The target was a DUF5675 family protein from an unclassified Hymenobacter, possibly a single domain of the full protein.

Target sequence: MSNLLSVRRAPSAADWTLSRLFVRDKDYCAGVEDEARAPGKEVYGETCVPLGIYPLGLRPSPNFSKYFWTKDGVNLISREEYLQLPSATKVHYKPHDLIWVKGPLEKRLILLHWGNTDDDTDGCYVVGEKHGQVYGQMGVLNSRRQYVKLYKEIIQAVRAGGQFIEYRNA

Starting design, a 66-residue minibinder: GERLVEELERKFAGMTFEEGIELVREIAPDQVPDDDIIEEIKDALNNPRARRRLARKLAAVIKRSQ

In silico complex, binder last:
């Protein structure tokens, strides 16, 4: 039995903040554990998700859910696209549900996420099309559009329940 | 720190989009202007919270180059 998601952290690993995300055991996209919590971190338990396997769940978050909207729970549009819709169409949309890493870590509100948001994404797993420089630090590029693709790929499985994310070294 | 962030905020408040792109390129010349960066610059021109967030990121770049 395989996990739905596997975060495989890079071997150059003082930087285990960079990783590849596997979906159903296939290499799918780039990832970064936001904050980087690497050198200069405060406390081990506050920054890095320990290696292991954790259940996935869904939750709303008023600060993050409103960035993407959906009528079918699968296909996401941006808030900007939503706001441009006719009023008769808007009534069918709601803020999207967020994918959440649960278990012993659920108090930390670790989400699968996109970067460059209005809100603090500390501790989240941020996805993108590839690794690259983001304001002079390694991160991920084209995060929002990769997030929309990933959501479409996995959300029905997460919603059905019984799915897990693994954090491991590559 | 905070003084540099406030200076950058003031600059963005008076800029066009093209000027914002050029400022980011000047401060972070290796930055690929992907869709996320473009939207972040647009947001900073029109939203004070987004503006301060971008200013903090750029201030951090400047500090790292010192």
């Amino acid at each position: 039995m395989s996990n739905l998601l596997s975060v495989r952290r890079a071997p150059s690993a003082a930087d285990w903040t960079l990783s590849r995300l596997f979906v159903r055991d296939k290499d799918y996209c780039a990832g970064v554990e936001d904050e980087a919590r690497a050198p200069g971190k405060e406390v081990y338990g506050e920054t890095c998700v320990p290696l292991g396997i954790y259940p996935l769940g869904l939750r709303p978050s008023p600060n993050f859910s409103k960035y993407f909207w959906t009528k079918d729970g699968v296909n996401l549009i941006s808030r900007e696209e939503y706001l441009q819709l006719p009023s008769a169409t808007k009534v069918h949309y709601k803020p999207h549900d967020l994918i959440w890493v649960k278990g012993p870590l659920e108090k930390r509100l670790i989400l699968l996420h996109w970067g460059n948001t209005d809100d603090d994404t500390d501790g989240c797993y941020v996805v993108g099309e590839k690794h690259g420089q983001v304001y002079g630090q390694m991160g991920v590029l084209n995060s929002r559009r990769q997030y929309v693709k990933l959501y479409k790929e996995i959300i029905q499985a997460v919603r059905a329940g019984g799915q897990f994310i693994e954090y491991r070294n590559a | 720190g905070e003084r540099l962030v406030e200076e950058l905020e003031r600059k963005f408040a008076g800029m066009t989009f093209e000027e914002g792109i050029e400022l980011v390129r000047e401060i972070a010349p290796d930055q690929v202007p992907d869709d996320d960066i473009i939207e972040e610059i647009k947001d900073a021109l029109n939203n004070p919270r987004a503006r301060r967030r971008l200013a903090r990121k750029l201030a951090a770049v400047i500090k790292r180059s010192q």

The site consisted mostly of loops. Target Tyr135 lay against binder Ile37, Glu40, Leu54, Lys57, Leu58 and Val61. An acidic target loop around Asp118 met binder Arg53, while the target stretch from Leu141 to Arg145 met binder Asp34, Asp35 and Asp36. Below, residues numbered above 66 always belong to the target.

All structures and binding changes were computed, not measured. Each variant was made from the best design so far, called the reference, and compared with it.

## Variant 1

In the model, Asp35Gly/Ala50Val/Arg53Met/Leu58Gln appeared to compromise binding severely. No reliable complex emerged. Binder Asp35 and Arg53 had formed salt bridges with target Arg145 and Asp118, and Leu58 had rested on Tyr135. Removing charges while making a hydrophobic contact polar may have been too much, though no single replacement could be blamed.

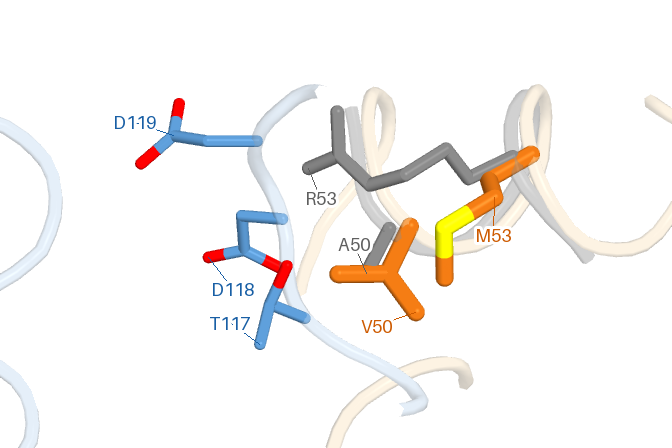
Arg53Met and Ala50Val overlaid on the reference pose near target Thr117, Asp118 and Asp119, with old side chains gray, new ones orange and target residues blue. Each close-up shows one of several predicted models, with close polar atoms joined by dashes; the text follows the consensus of the predictions, so the two can differ.

## Variant 2

According to the prediction, Asp36Ser/Ala50Tyr made the binder about equally good at holding the target. The shorter Ser36 lost the aspartate's hydrogen bonds to the backbone of Ser143 and Arg144. Tyr50, however, reached target Lys66 and hydrogen-bonded to Asp118, which alanine had only grazed. Gains and losses may have cancelled, and the starting design remained the reference.

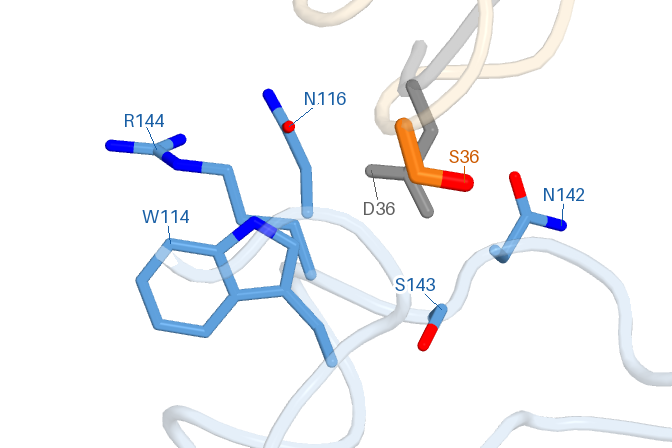
Asp36Ser near target Trp114, Ser143 and Arg144.

## Variant 3

After Ile37Val/Glu40Phe/Ile41Val/Arg53Met, the predicted affinity was far lower. Binder Ile37 and Glu40 had touched Tyr135, the glutamate also through a hydrogen bond, and Arg53 had held Asp118. Ile41 had no lasting target contact. Without a dependable structure of the variant, the cause stayed unresolved.

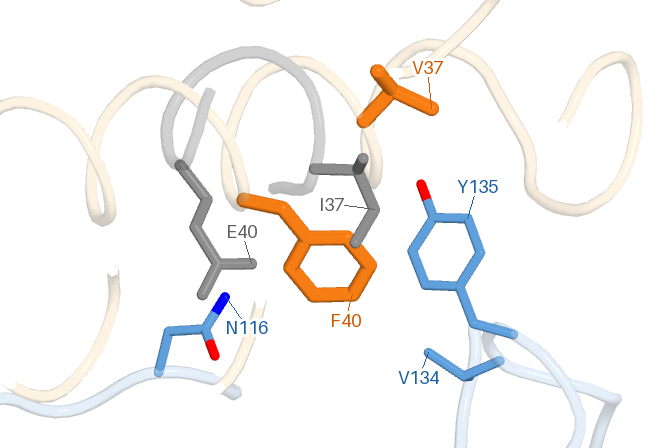
Glu40Phe and Ile37Val near target Asn116, Val134 and Tyr135.

## Variant 4

Asp30Glu/Glu40Phe/Asp43Lys/Val61Ala appeared to boost modelled binding, and this variant became the reference. Binder Asp43 had sat near the like charge of target Glu80, whereas Lys43 formed a salt bridge with Asp118. Phe40 gave up the hydrogen bond to Tyr135 but spread its ring across Asn116, Thr117, Asp118 and Tyr135. The longer Glu30 reached Gln133, while Ala61 kept little of valine's contact with Tyr135.

Better charge matching and broader packing plausibly outweighed the losses, which included the salt bridge from binder Asp35 to Arg145. The individual contributions could not be separated.

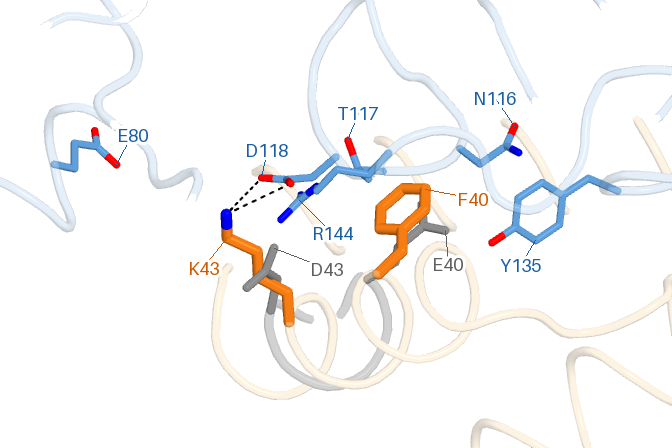
Glu40Phe and Asp43Lys near target Glu80, Asn116, Asp118 and Tyr135.

## Variant 5

Ala28Leu/Arg53His was predicted to make the binder much worse at holding the target. The model could not place it with confidence. Binder Ala28 had come to rest against Tyr135, where leucine may have been too bulky. Histidine may also have fitted poorly where the long, flexible Arg53 had reached the backbone of Asp118 and Asp119.

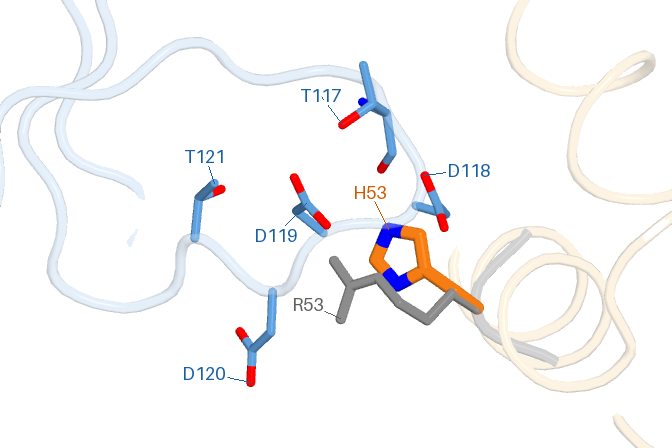
Arg53His overlaid on the reference pose near target Asp118, Asp119 and Asp120.

## Variant 6

After Ile37Tyr/Lys43Glu/Leu58Ala/Arg64Glu, the computed affinity fell sharply. No convincing complex remained. Glu43 put a negative charge where lysine had paired with Asp118, and Glu64 could not donate arginine's hydrogen bonds to the backbone of Tyr135 and Gly136. Resizing binder Ile37 and Leu58 may also have disturbed the packing around Tyr135.

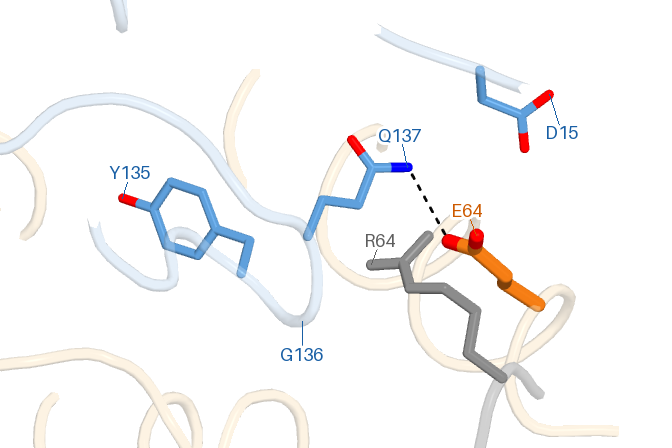
Arg64Glu near target Tyr135, Gly136 and Gln137.

## Variant 7

In the calculation, Glu19Gln/Val32Pro/Pro33Ile/Arg53Met appeared to strengthen binding, and all four replacements were carried forward. Met53 lost arginine's hydrogen bonds to the target backbone but still lay against Asp118, so those bonds were dispensable in this setting. Pro32 touched Leu141 as valine had, and binder positions 19 and 33 made no steady target contact before or after.

Binder Asp35 regained its salt bridge to Arg145 and its backbone hydrogen bond to Asn142, perhaps because moving the proline reshaped the preceding loop. Arg53Met had also been in variants 1 and 3, a reminder that a poor combination does not condemn each member.

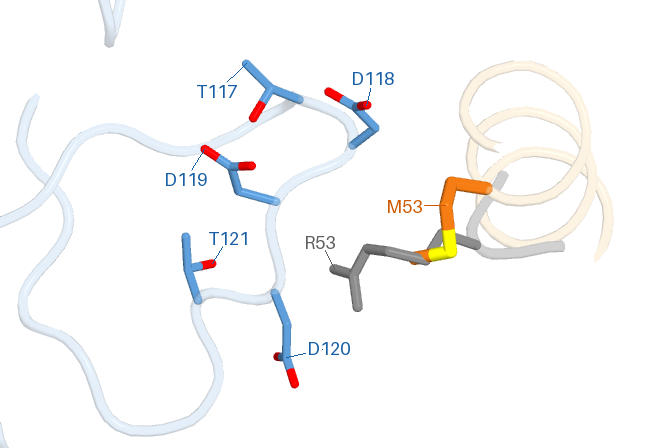
Arg53Met near target Asp118, Asp119 and Asp120.

## Variant 8

According to the prediction, Ala28Glu/Asp36Glu/Phe40Leu/Arg64Lys greatly weakened the binder's hold. Its placement became uncertain. Binder Ala28 no longer had a steady contact, but Asp36 had hydrogen-bonded to Asn116 and the backbone from Asn142 to Arg144, Phe40 had covered the Asp118 loop, and Arg64 had bonded to Tyr135 and Gln137. Preserving charge or hydrophobicity may not suffice where length and shape matter.

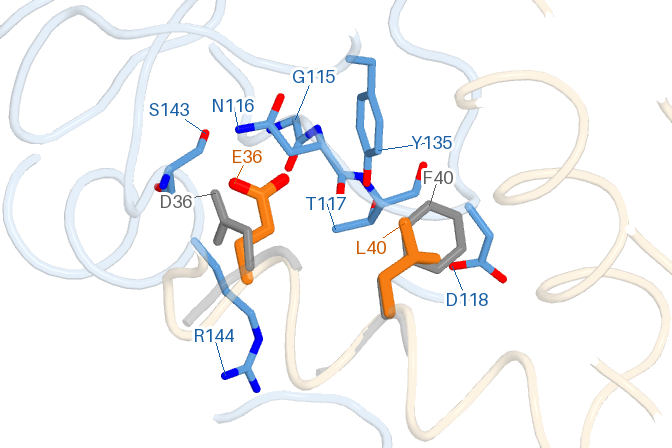
Asp36Glu and Phe40Leu overlaid on the reference pose near target Asn116, Asp118 and Ser143.

## Variant 9

After Gln31Thr/Asp34His/Ala50His/Arg64Tyr, the expected affinity was much lower. No trustworthy pose was found. Binder Gln31 and Arg64 had hydrogen-bonded to the backbone of Tyr135, and Asp34 to that of Asn142, while Ala50 had sat against Asp118. Such bonds demand precise geometry, which the new side chains may not have supplied.

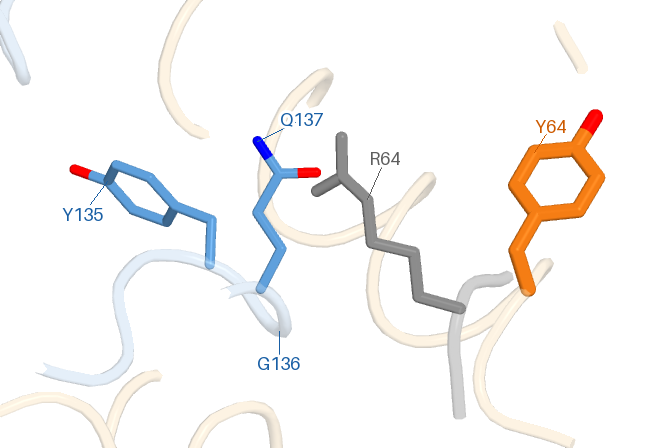
Arg64Tyr overlaid on the reference pose near target Tyr135, Gly136 and Gln137.

## Variant 10

Glu30Ser/Asp34Leu/Asp35Glu/Lys43Tyr appeared to damage modelled binding badly. The complex was left ill defined. Leu34 had no side-chain group to bond to Asn142, and Tyr43 no charge to pair with Asp118. Shortening binder Glu30 and lengthening Asp35 may also have upset their respective contacts with Gln133 and Arg145.

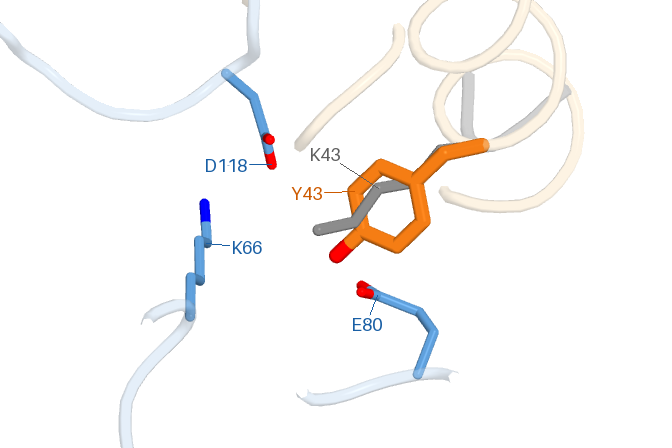
Lys43Tyr overlaid on the reference pose near target Lys66, Glu80 and Asp118.

## Variant 11

Lys43Arg/Ala50Phe was predicted to leave the binder far less able to hold the target. Both original residues had touched Asp118. Arginine kept the positive charge, so crowding was a possible cause, although tyrosine had fitted at position 50 in variant 2, among different neighbours. The modelled complex was too uncertain to settle this.

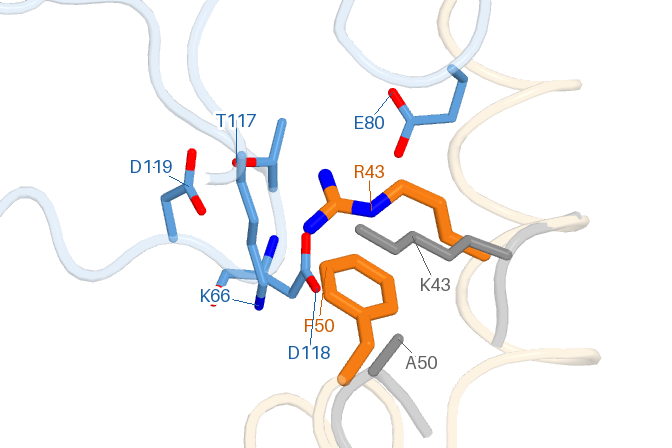
Lys43Arg and Ala50Phe overlaid on the reference pose near target Lys66, Glu80 and Asp118.

## Variant 12

After Ala28Ser/Leu58Val, the predicted affinity dropped steeply. No credible binding arrangement emerged. Because binder Ala28 lacked a steady contact while Leu58 leaned on Tyr135, the shorter, beta-branched valine was the likelier cause. It reaches less far and suits a helix less well.

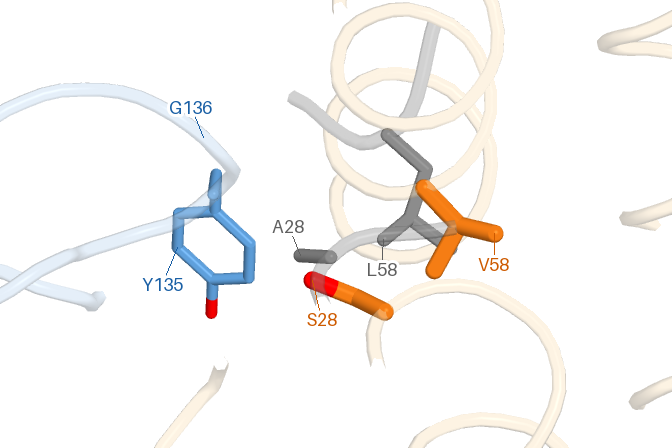
Leu58Val and Ala28Ser near target Tyr135 and Gly136.

## Variant 13

In the model, Lys43Tyr/Leu54Asn appeared to impair binding greatly. The binder could not be reliably positioned. The pair removed the charge facing Asp118 and put a polar amide where leucine had met the Tyr135 ring, probably weakening both parts of the site.

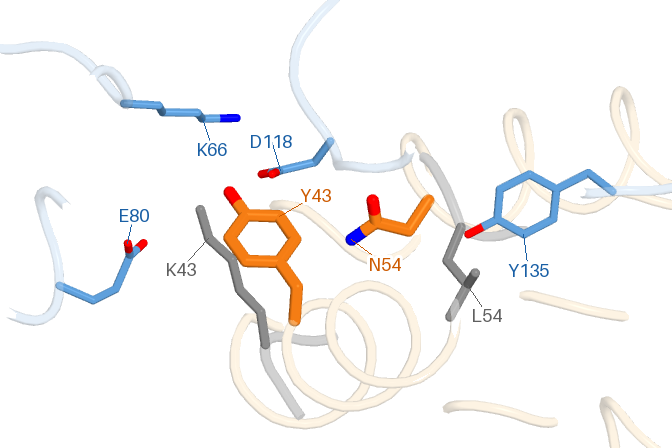
Lys43Tyr and Leu54Asn overlaid on the reference pose near target Asp118 and Tyr135.

## Variant 14

According to the prediction, Asp36Glu/Phe40Leu/Leu58Phe/Arg64Phe made the binder's grip far poorer. As in variant 8, which shared the first two replacements, the pose was unresolved. In addition, Phe58 may have crowded Tyr135, and Phe64 could not reproduce arginine's hydrogen bonds to Tyr135 and Gln137.

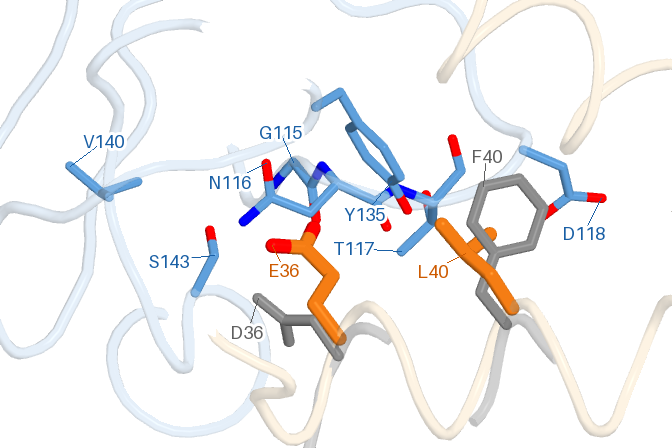
Asp36Glu and Phe40Leu overlaid on the reference pose near target Asn116, Tyr135 and Ser143.

## Variant 15

After Gln31His/Asp34Leu, the computed affinity was far lower. There was no dependable complex to inspect. Both original binder residues had hydrogen-bonded to target backbone, at Tyr135 and Asn142 respectively. Together with variants 9 and 10, this suggested that at least one of these polar loop anchors mattered.

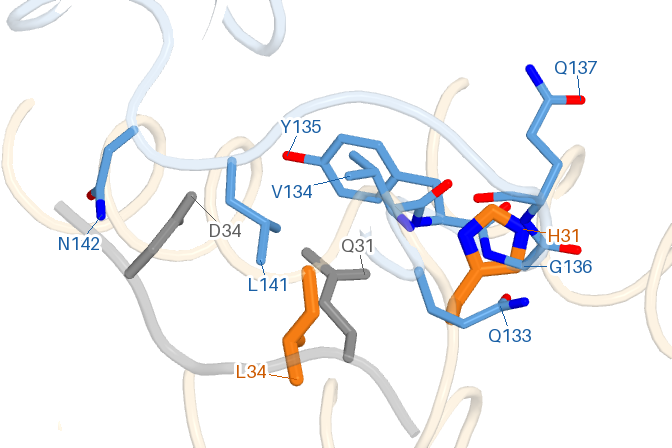
Gln31His and Asp34Leu overlaid on the reference pose near target Gln133, Tyr135 and Asn142.

## Variant 16

Ile37Thr/Ile41Val appeared to improve predicted binding, and this variant became the reference. Thr37 only brushed Tyr135, against which isoleucine had packed, and binder position 41 had no steady target contact in either form. The contacts did not explain the gain, although smaller side chains might have let the binder's helices settle differently.

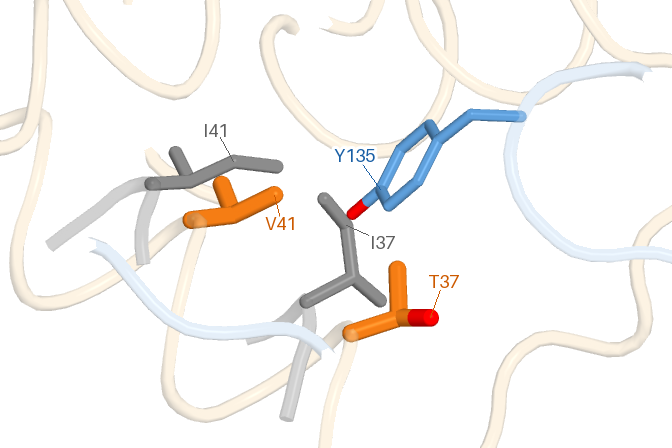
Ile37Thr and Ile41Val shown with target Tyr135.

## Variant 17

Gln31Asn/Asp36Thr/Leu58Val/Arg64Phe was predicted to make the binder much worse at holding the target. Its position again became uncertain. Asn31 and Val58 shortened side chains that had reached Tyr135, Thr36 removed the carboxylate facing Asn116 and the target backbone, and Phe64 could not hydrogen-bond like arginine. Any of these could have contributed.

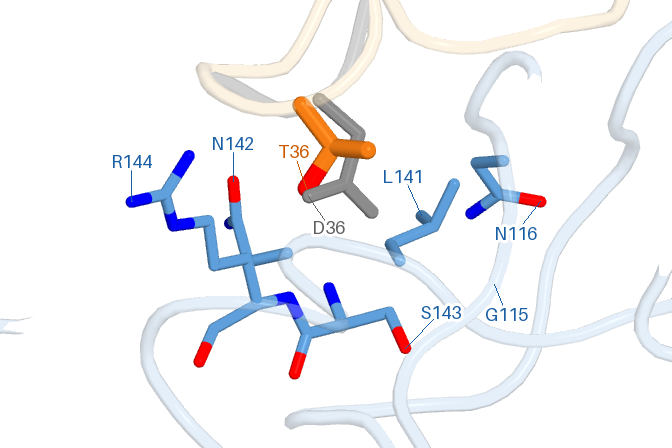
Asp36Thr overlaid on the reference pose near target Asn116, Asn142, Ser143 and Arg144.

## The final design and the target's preferences

Variant 16 was the best design, with predicted binding far better than at the start. It combined the replacements of variants 4, 7 and 16.

Final sequence: GERLVEELERKFAGMTFEQGIELVREIAPEQPIDDDTIEFVKKALNNPRARRMLARKLAAAIKRSQ

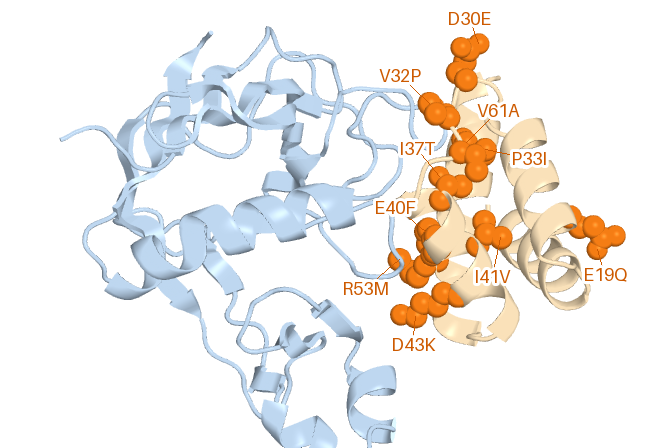
The final complex, with the target pale blue, the binder pale orange and side chains that differ from the start as orange spheres.

The predictions favored surrounding target Tyr135 with aliphatic surface from binder Leu54, Lys57, Leu58 and Ala61, while the long, polar Gln31 and Arg64 bonded to its backbone. Facing target Asn142 to Arg145, they favored short acidic side chains at binder positions 34 to 36. At the Asp118 loop, they favored an aromatic Phe40, positive charge from Lys43 and Arg49, and nonpolar packing from Ala50 and Met53. Smaller side chains at binder positions 37 and 41 were preferred as a pair.

The predictions argued against resizing binder Leu58, making the leucines around Tyr135 polar, replacing Lys43, or exchanging the backbone-binding Gln31, Asp34 and Arg64. Because every variant combined replacements, these preferences were firmer for each patch than for any single position.